A phenylalanine set in a loop marks one end of the binding site on the target, a nucleotidyltransferase domain-containing protein from Eggerthellaceae. From there the site runs across a short helix and strands bearing aspartates to a loop tyrosine. The starting design is a helical minibinder of 86 residues.

Target: MQGNRFQGKGAAMTNADDIGKALAEIAPRYGIAKAFLFGSYARGEQTESSDIDLVIDLERPLGFKRSELYEALESRLGHKVDLVFGAGQLYAPVRERFDVDKVVVYAT

Starting design: MSPEFKKKIKKAVKKFVKLVKKLLKIAKKNNGAVDDKILKMFRLARRIGYALIDLMNKDDDDYSEKSEKRLEKIEADVEELEELLA

A model of the two together, with the target as the first chain:
Amino acid sequence: MQGNRFQGKGAAMTNADDIGKALAEIAPRYGIAKAFLFGSYARGEQTESSDIDLVIDLERPLGFKRSELYEALESRLGHKVDLVFGAGQLYAPVRERFDVDKVVVYAT
Amino acid sequence: MSPEFKKKIKKAVKKFVKLVKKLLKIAKKNNGAVDDKILKMFRLARRIGYALIDLMNKDDDDYSEKSEKRLEKIEADVEELEELLA
């Protein structure tokens, strides 16, 4: 354990648990069945400027509310989010990494 | 929705489509490699695309100061994507 993070009460880095809590509050309004964290946040390598990368599986159509979802999650988490609606929409090399790195952060 | 606002949306859509085509060509040439800059461009393109679709499909009675702020954000994001692709 390097540095003072474990002992401090200050600005702890946002982690997967924080993201899961945010999704539990927000996801039911948007018909989200499951959300996977990937990228730097899933690996614990995030910096303060890192985007929170999420693959979203919907149980019902979202309609034209994707911007609202971005806004709600970003407001709640304080970081930019990246929302990919279904893993099949990932750029192919990223999809291979996703399958290795993914962490379930919300499931109904 | 004002004619000026609609014209700005059309301009943003035309520019965005050109940038996405360029992004897709770059990504194809970079086949099999994961590049942080390409990843950032795809993240930004997804955000822009969803925001444009949502904005174009809002009810007219939702046309508001909020819609104008969203378009300003889209325009800024399109500029950022263009810079990344330069």

All structures and binding effects here are computed, not measured, and may be mistaken. Each candidate carries one substitution in the binder and is compared with the baseline, the best design up to that point.

The first candidate, A27D, replaces an alanine in the binder's first helix that rests against target Tyr91. Predicted binding is weaker. The aspartate keeps that contact and adds a hydrogen bond to the tyrosine, but this probably does not repay the cost of partly burying a charge beside an aromatic ring.

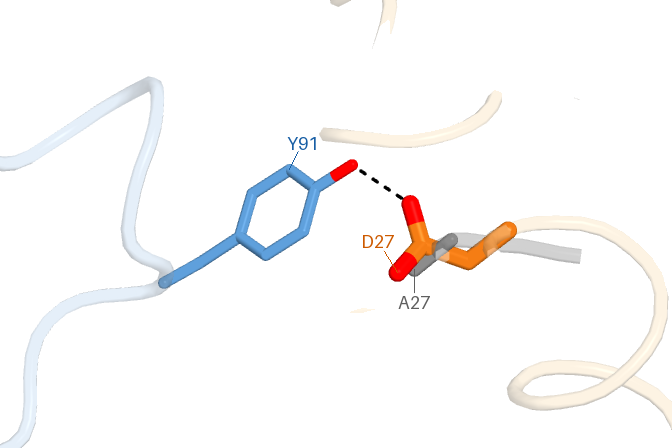
A27D beside target Tyr91, with the old side chain in gray, the new one in orange and the target in blue. Each close-up shows one of several predicted models, with close polar atoms joined by dashes; a bond that most other predictions lack is treated as absent in the text.

N57Q lengthens an asparagine in the binder's second helix that lies against target Phe64. The candidate ranks lower. Glutamine still reaches Phe64, while binder Asp54 loses its packing against target Ser67; the more flexible side chain may add nothing to offset this.

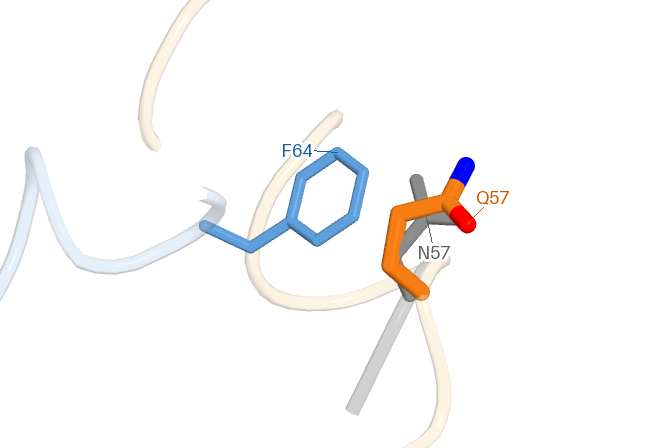
N57Q next to target Phe64.

Binder Arg46, in the middle of the second helix, forms a salt bridge with target Asp82 and touches Val84. With R46W, the modelled interface deteriorates sharply. No reliable binding arrangement emerges, plausibly because the rigid, bulky indole neither pairs with the aspartate nor fits the space.

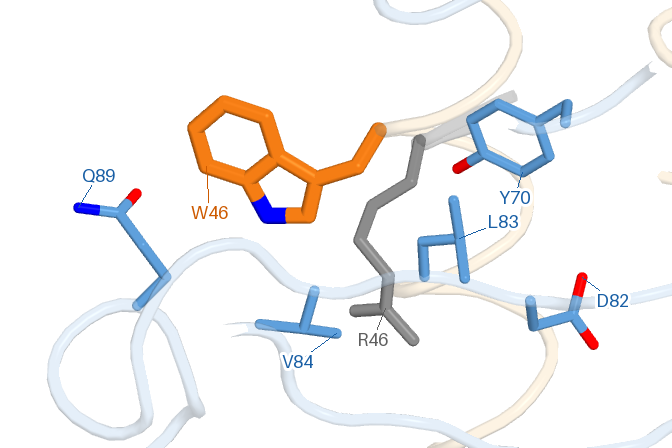
R46W with target Tyr70, Asp82, Leu83, Val84 and Gln89.

F42S removes a ring from the second helix that contacts target Tyr91. This is a poorer predicted binder. Serine makes no consistent contact with the target, suggesting that the tyrosine benefits from a large nonpolar neighbour.

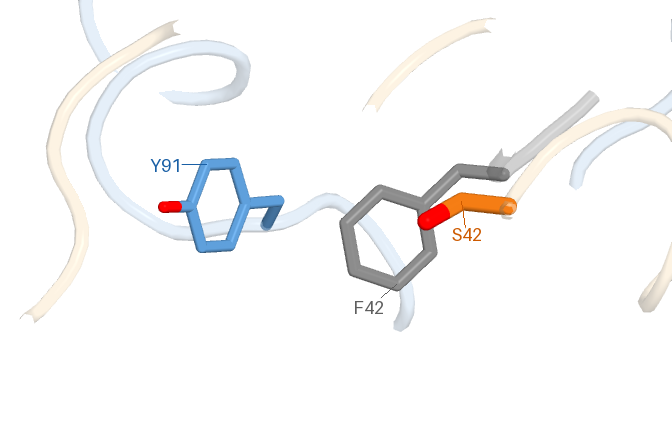
F42S near target Tyr91.

D54T alters a second-helix aspartate that touches target Phe64 and Ser67 and hydrogen-bonds to the backbone of Arg66 and Ser67, as well as to the serine itself. It ranks much lower. The complex can no longer be modelled with confidence. Aspartate is well suited to capping the exposed backbone NH groups where a helix begins, as the target's does here, and the short, neutral threonine probably cannot do the same.

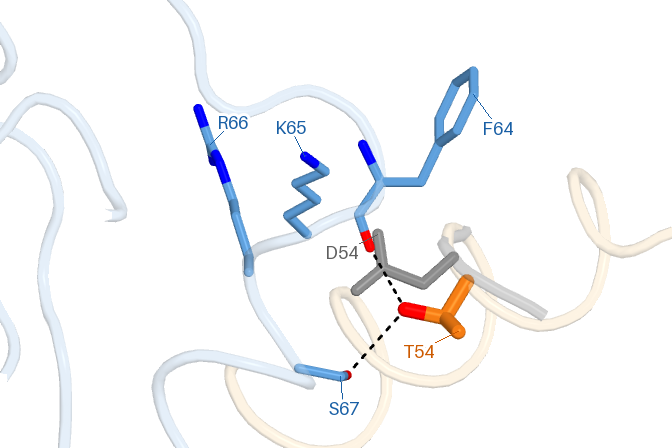
D54T with target Phe64, Lys65, Arg66 and Ser67.

R46K keeps the positive charge of the binder arginine that meets target Asp82 and Val84. Predicted binding is much weaker. Lysine retains the salt bridge and hydrogen-bonds to the backbone of target Leu83, but leaves Val84. Binder Arg43 now also pairs with Asp82 and loses target Asp51. Charge alone appears insufficient, and arginine's reach and flat guanidinium group probably matter.

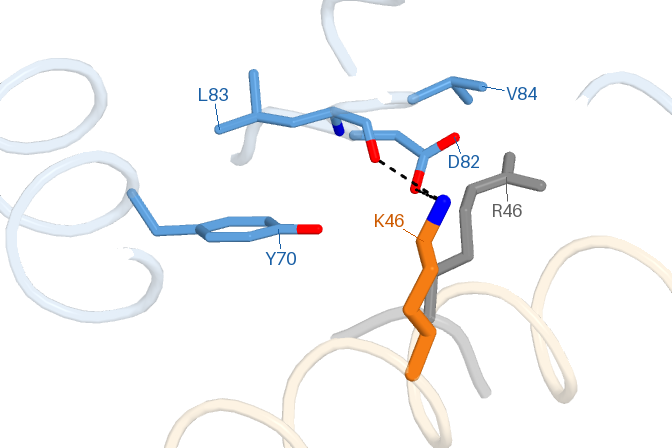
R46K with target Tyr70, Asp82, Leu83 and Val84.

Binder Leu39, early in the second helix, sits against target Val94, and L39F makes it aromatic. The modelled interface deteriorates. The ring keeps Val94 and also reaches target Phe38, so the contacts do not account for the decline.

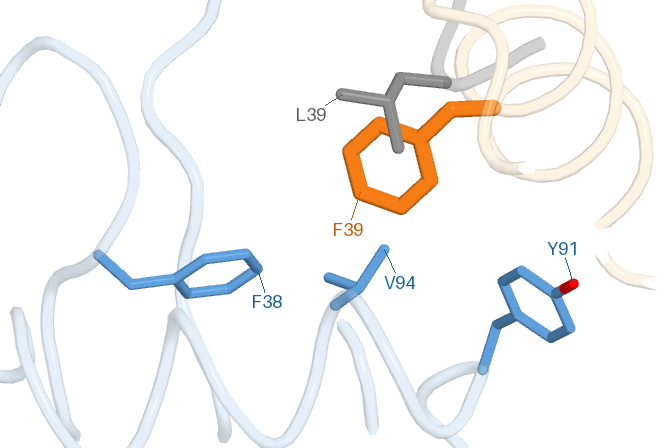
L39F among target Phe38, Tyr91 and Val94.

R46E reverses the charge of the binder residue that pairs with target Asp82 and touches Val84. The result is a poorer predicted binder. The binder shifts, and the glutamate pairs with target Arg66. Binder Val34, Leu39 and Phe42 lose their contacts with target Pro93, Val94 and Tyr91, while binder Asp35 and Asp36 move against that patch. Repulsion from Asp82 may drive the shift, and the new pairing may explain why the penalty is smaller than with lysine or tryptophan.

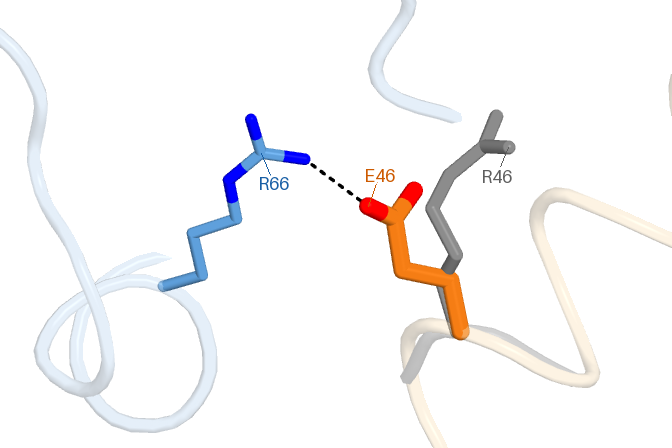
R46E and target Arg66, with the old binder overlaid on the new pose.

R43H shortens a second-helix arginine that forms a salt bridge with target Asp53 and contacts Asp51 and Asp82. The candidate ranks far lower. Histidine touches target Phe38 and Asp82 but loses the other aspartates, and binder Arg47 takes over the Asp82 salt bridge from Arg46. This acidic cluster seems to need a long, fully charged partner.

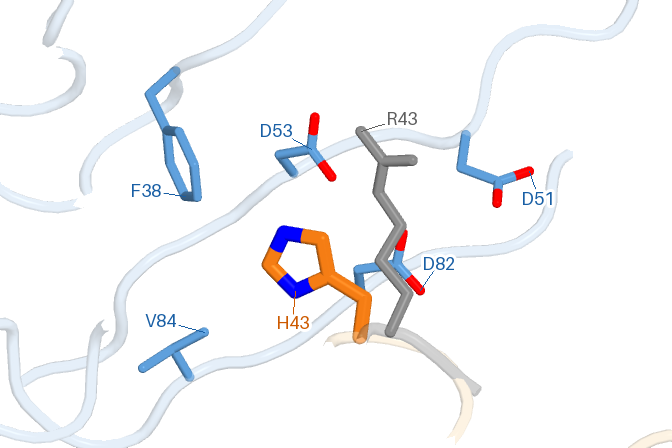
R43H with target Phe38, Asp51, Asp53, Asp82 and Val84.

A27L enlarges the binder alanine that rests against target Tyr91. Predicted binding is much stronger, and this candidate becomes the baseline. Leucine lies against the ring, and the backbone of binder Gly32 gains a hydrogen bond to the same tyrosine, although binder Val34 leaves target Pro93. Given the result with aspartate, added nonpolar surface is the likely source of the gain.

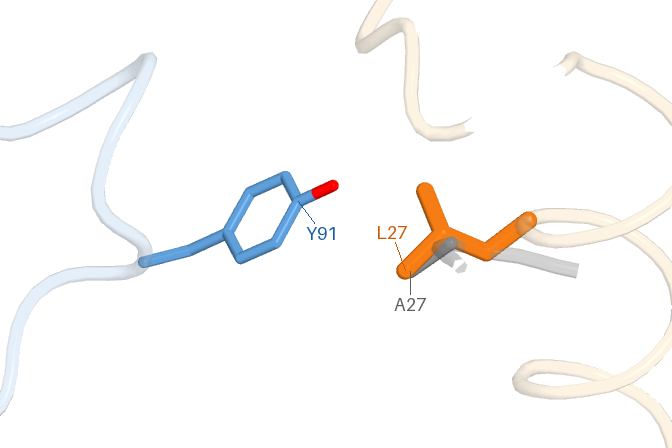
A27L beside target Tyr91.

G32Q adds a side chain to the binder loop glycine whose backbone now bonds to target Tyr91. The modelled interface deteriorates. The glutamine has no persistent target contact and the hydrogen bond is gone, perhaps because the loop needs a backbone conformation that glycine adopts most easily.

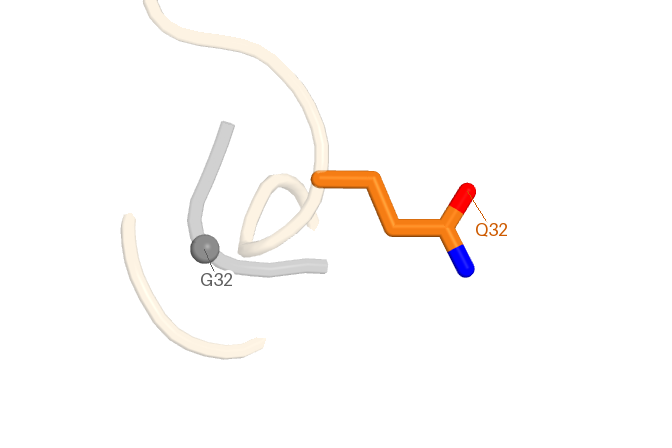
G32Q, with the old binder overlaid on the new pose and no target residue near enough to draw.

N57Y puts a ring in place of the binder asparagine against target Phe64. The ranking is essentially unchanged, so the baseline stays. Tyrosine contacts the same phenylalanine and finds no further partner, apparently gaining little from its size.

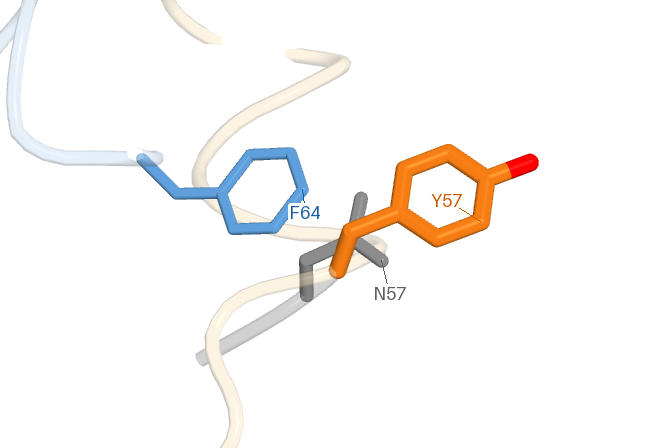
N57Y next to target Phe64.

In the current baseline, binder Asp54 touches target Phe64 and Arg66 and keeps its hydrogen bonds to Arg66 and Ser67. D54W yields a much poorer predicted binder. Tryptophan lies against target Ser67 and Glu68 and hydrogen-bonds to the latter, but the backbone bonds disappear. New contacts from binder Arg47 and Tyr50 apparently cannot make up for the lost helix cap.

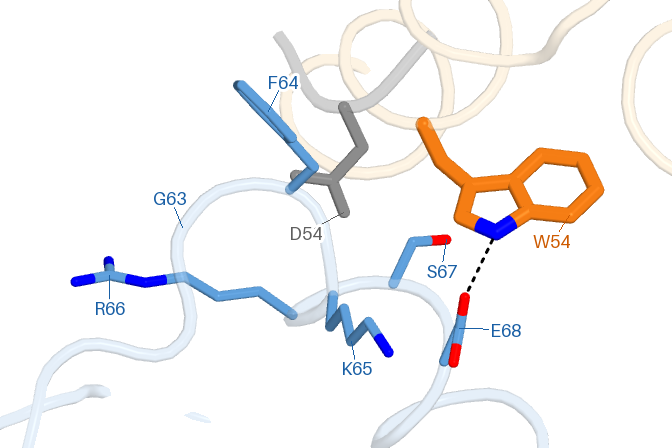
D54W along the target stretch from Gly63 to Glu68.

Y50W enlarges a second-helix tyrosine that lies against target Arg66, Tyr70 and Phe85. Predicted binding stays about level, and the tyrosine is kept. Tryptophan holds Arg66 and Phe85 but not Tyr70, and binder Asp54 trades a hydrogen bond to target Ser67 for packing. Either ring seems able to cover this surface.

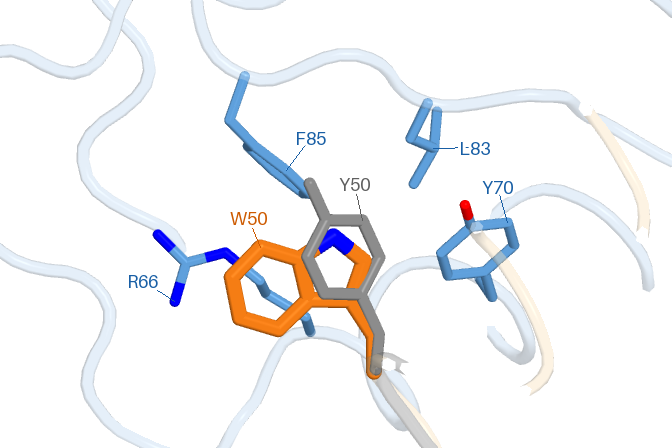
Y50W with target Arg66, Tyr70, Leu83 and Phe85.

Binder Ile53, also in the second helix, contacts target Phe64, and I53Q makes it polar. The candidate ranks about the same and is not carried forward. Glutamine still touches Phe64 and hydrogen-bonds to target Arg66, while binder Asp54 loses a hydrogen bond to target Ser67. The gain and loss may cancel.

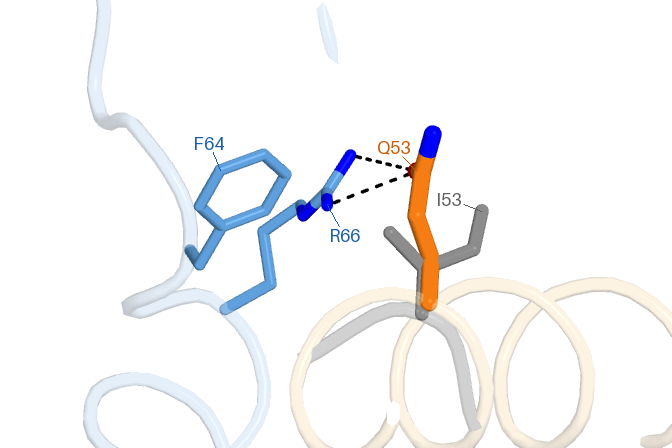
I53Q with target Phe64 and Arg66.

A51Y replaces a second-helix alanine that only grazes target Ser67. The modelled interface improves, and the substitution joins A27L in the baseline. The tyrosine settles against target Ser67 and Tyr70, probably covering helix surface that the methyl group left open.

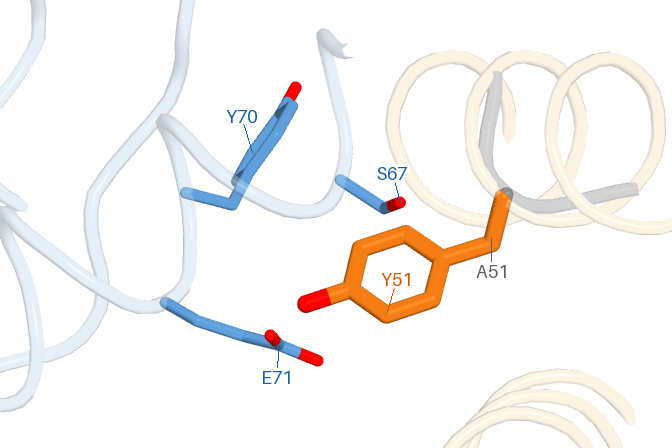
A51Y with target Ser67, Tyr70 and Glu71.

N57H exchanges the binder asparagine beside target Phe64 for histidine. Predicted binding shows no clear change, and asparagine stays. Histidine keeps the Phe64 contact. Flat side chains seem interchangeable here, although the contacts do not clearly explain why only glutamine ranks lower.

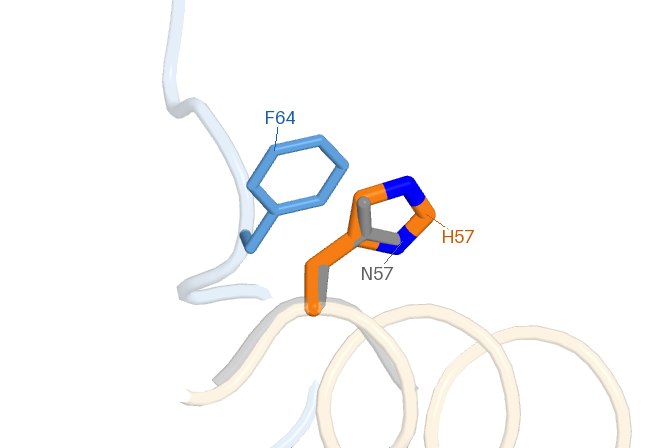
N57H next to target Phe64.

D54E lengthens the binder aspartate that touches target Phe64 and bonds to Arg66 and Ser67. It ranks lower. Glutamate preserves those hydrogen bonds and adds one to the backbone of target Lys65. However, binder Arg47 loses its bond to the backbone of target Val81 and comes close to the like charge of target Lys80. The carboxylate probably explains why the penalty is milder than with threonine or tryptophan, while the extra length may displace the binder.

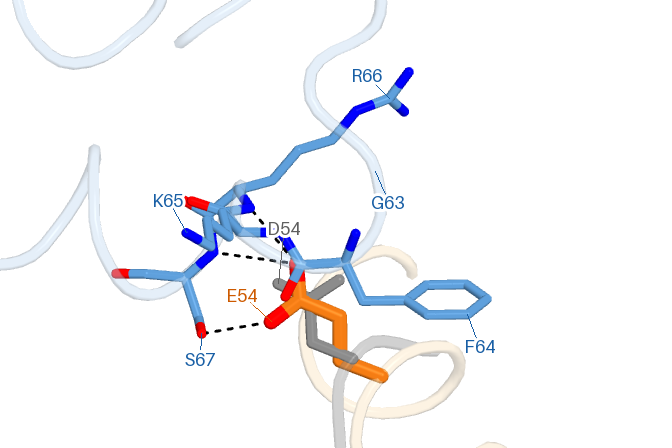
D54E along the target stretch from Gly63 to Ser67.

I53E introduces a charge at the binder isoleucine that contacts target Phe64. The modelled interface is about as good as before, and the baseline is retained. Glutamate keeps Phe64, and both it and binder Asp54 form salt bridges with target Arg66, but binder Arg47 loses its bond to target Val81. As with glutamine, a polar gain seems to be offset elsewhere.

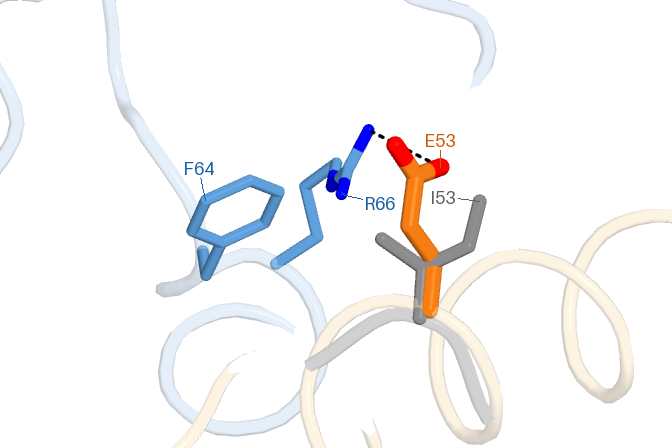
I53E with target Phe64 and Arg66.

The best design overall is A27L/A51Y, a much better predicted binder than the starting design, with a confidently modelled interface.

Final design: MSPEFKKKIKKAVKKFVKLVKKLLKILKKNNGAVDDKILKMFRLARRIGYYLIDLMNKDDDDYSEKSEKRLEKIEADVEELEELLA

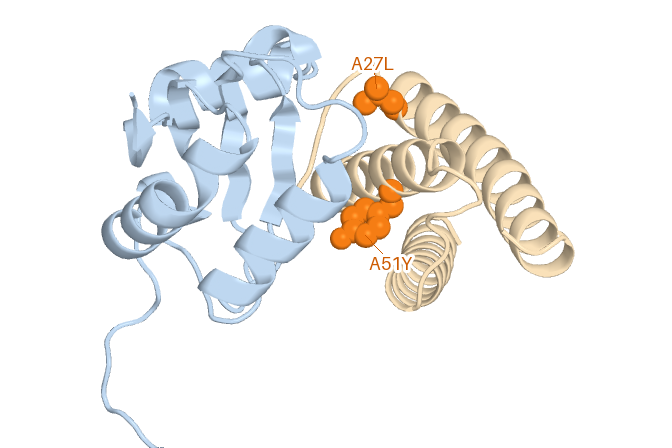
The final complex, with the target in pale blue, the binder in pale orange and the substituted side chains as orange spheres.

The predictions favor a binder that meets each part of this site with specific chemistry. The target's strand aspartates call for arginines at binder positions 43 and 46, paired with Asp53 and Asp82. The start of the target helix at Arg66 and Ser67 calls for a short carboxylate, supplied by binder Asp54. Target Tyr91 and Val94 are best served by the binder's nonpolar Leu27, Leu39 and Phe42, with Gly32 offering a backbone hydrogen bond. Aromatic rings at binder positions 50 and 51 cover the surface around target Tyr70. Binder Arg47 and Arg70 pair with target Glu74 and Glu71, though neither is tested by substitution.

Binder positions 53 and 57, beside target Phe64, are more tolerant, but no substitution tried there improves predicted binding. The models argue against a negative charge at binder position 27, a side chain at 32, a ring at 39, a small polar residue at 42 and glutamine at 57. Above all, they disfavor replacing binder Arg43, Arg46 or Asp54, and at the latter two even a substitution that keeps the charge weakens predicted binding.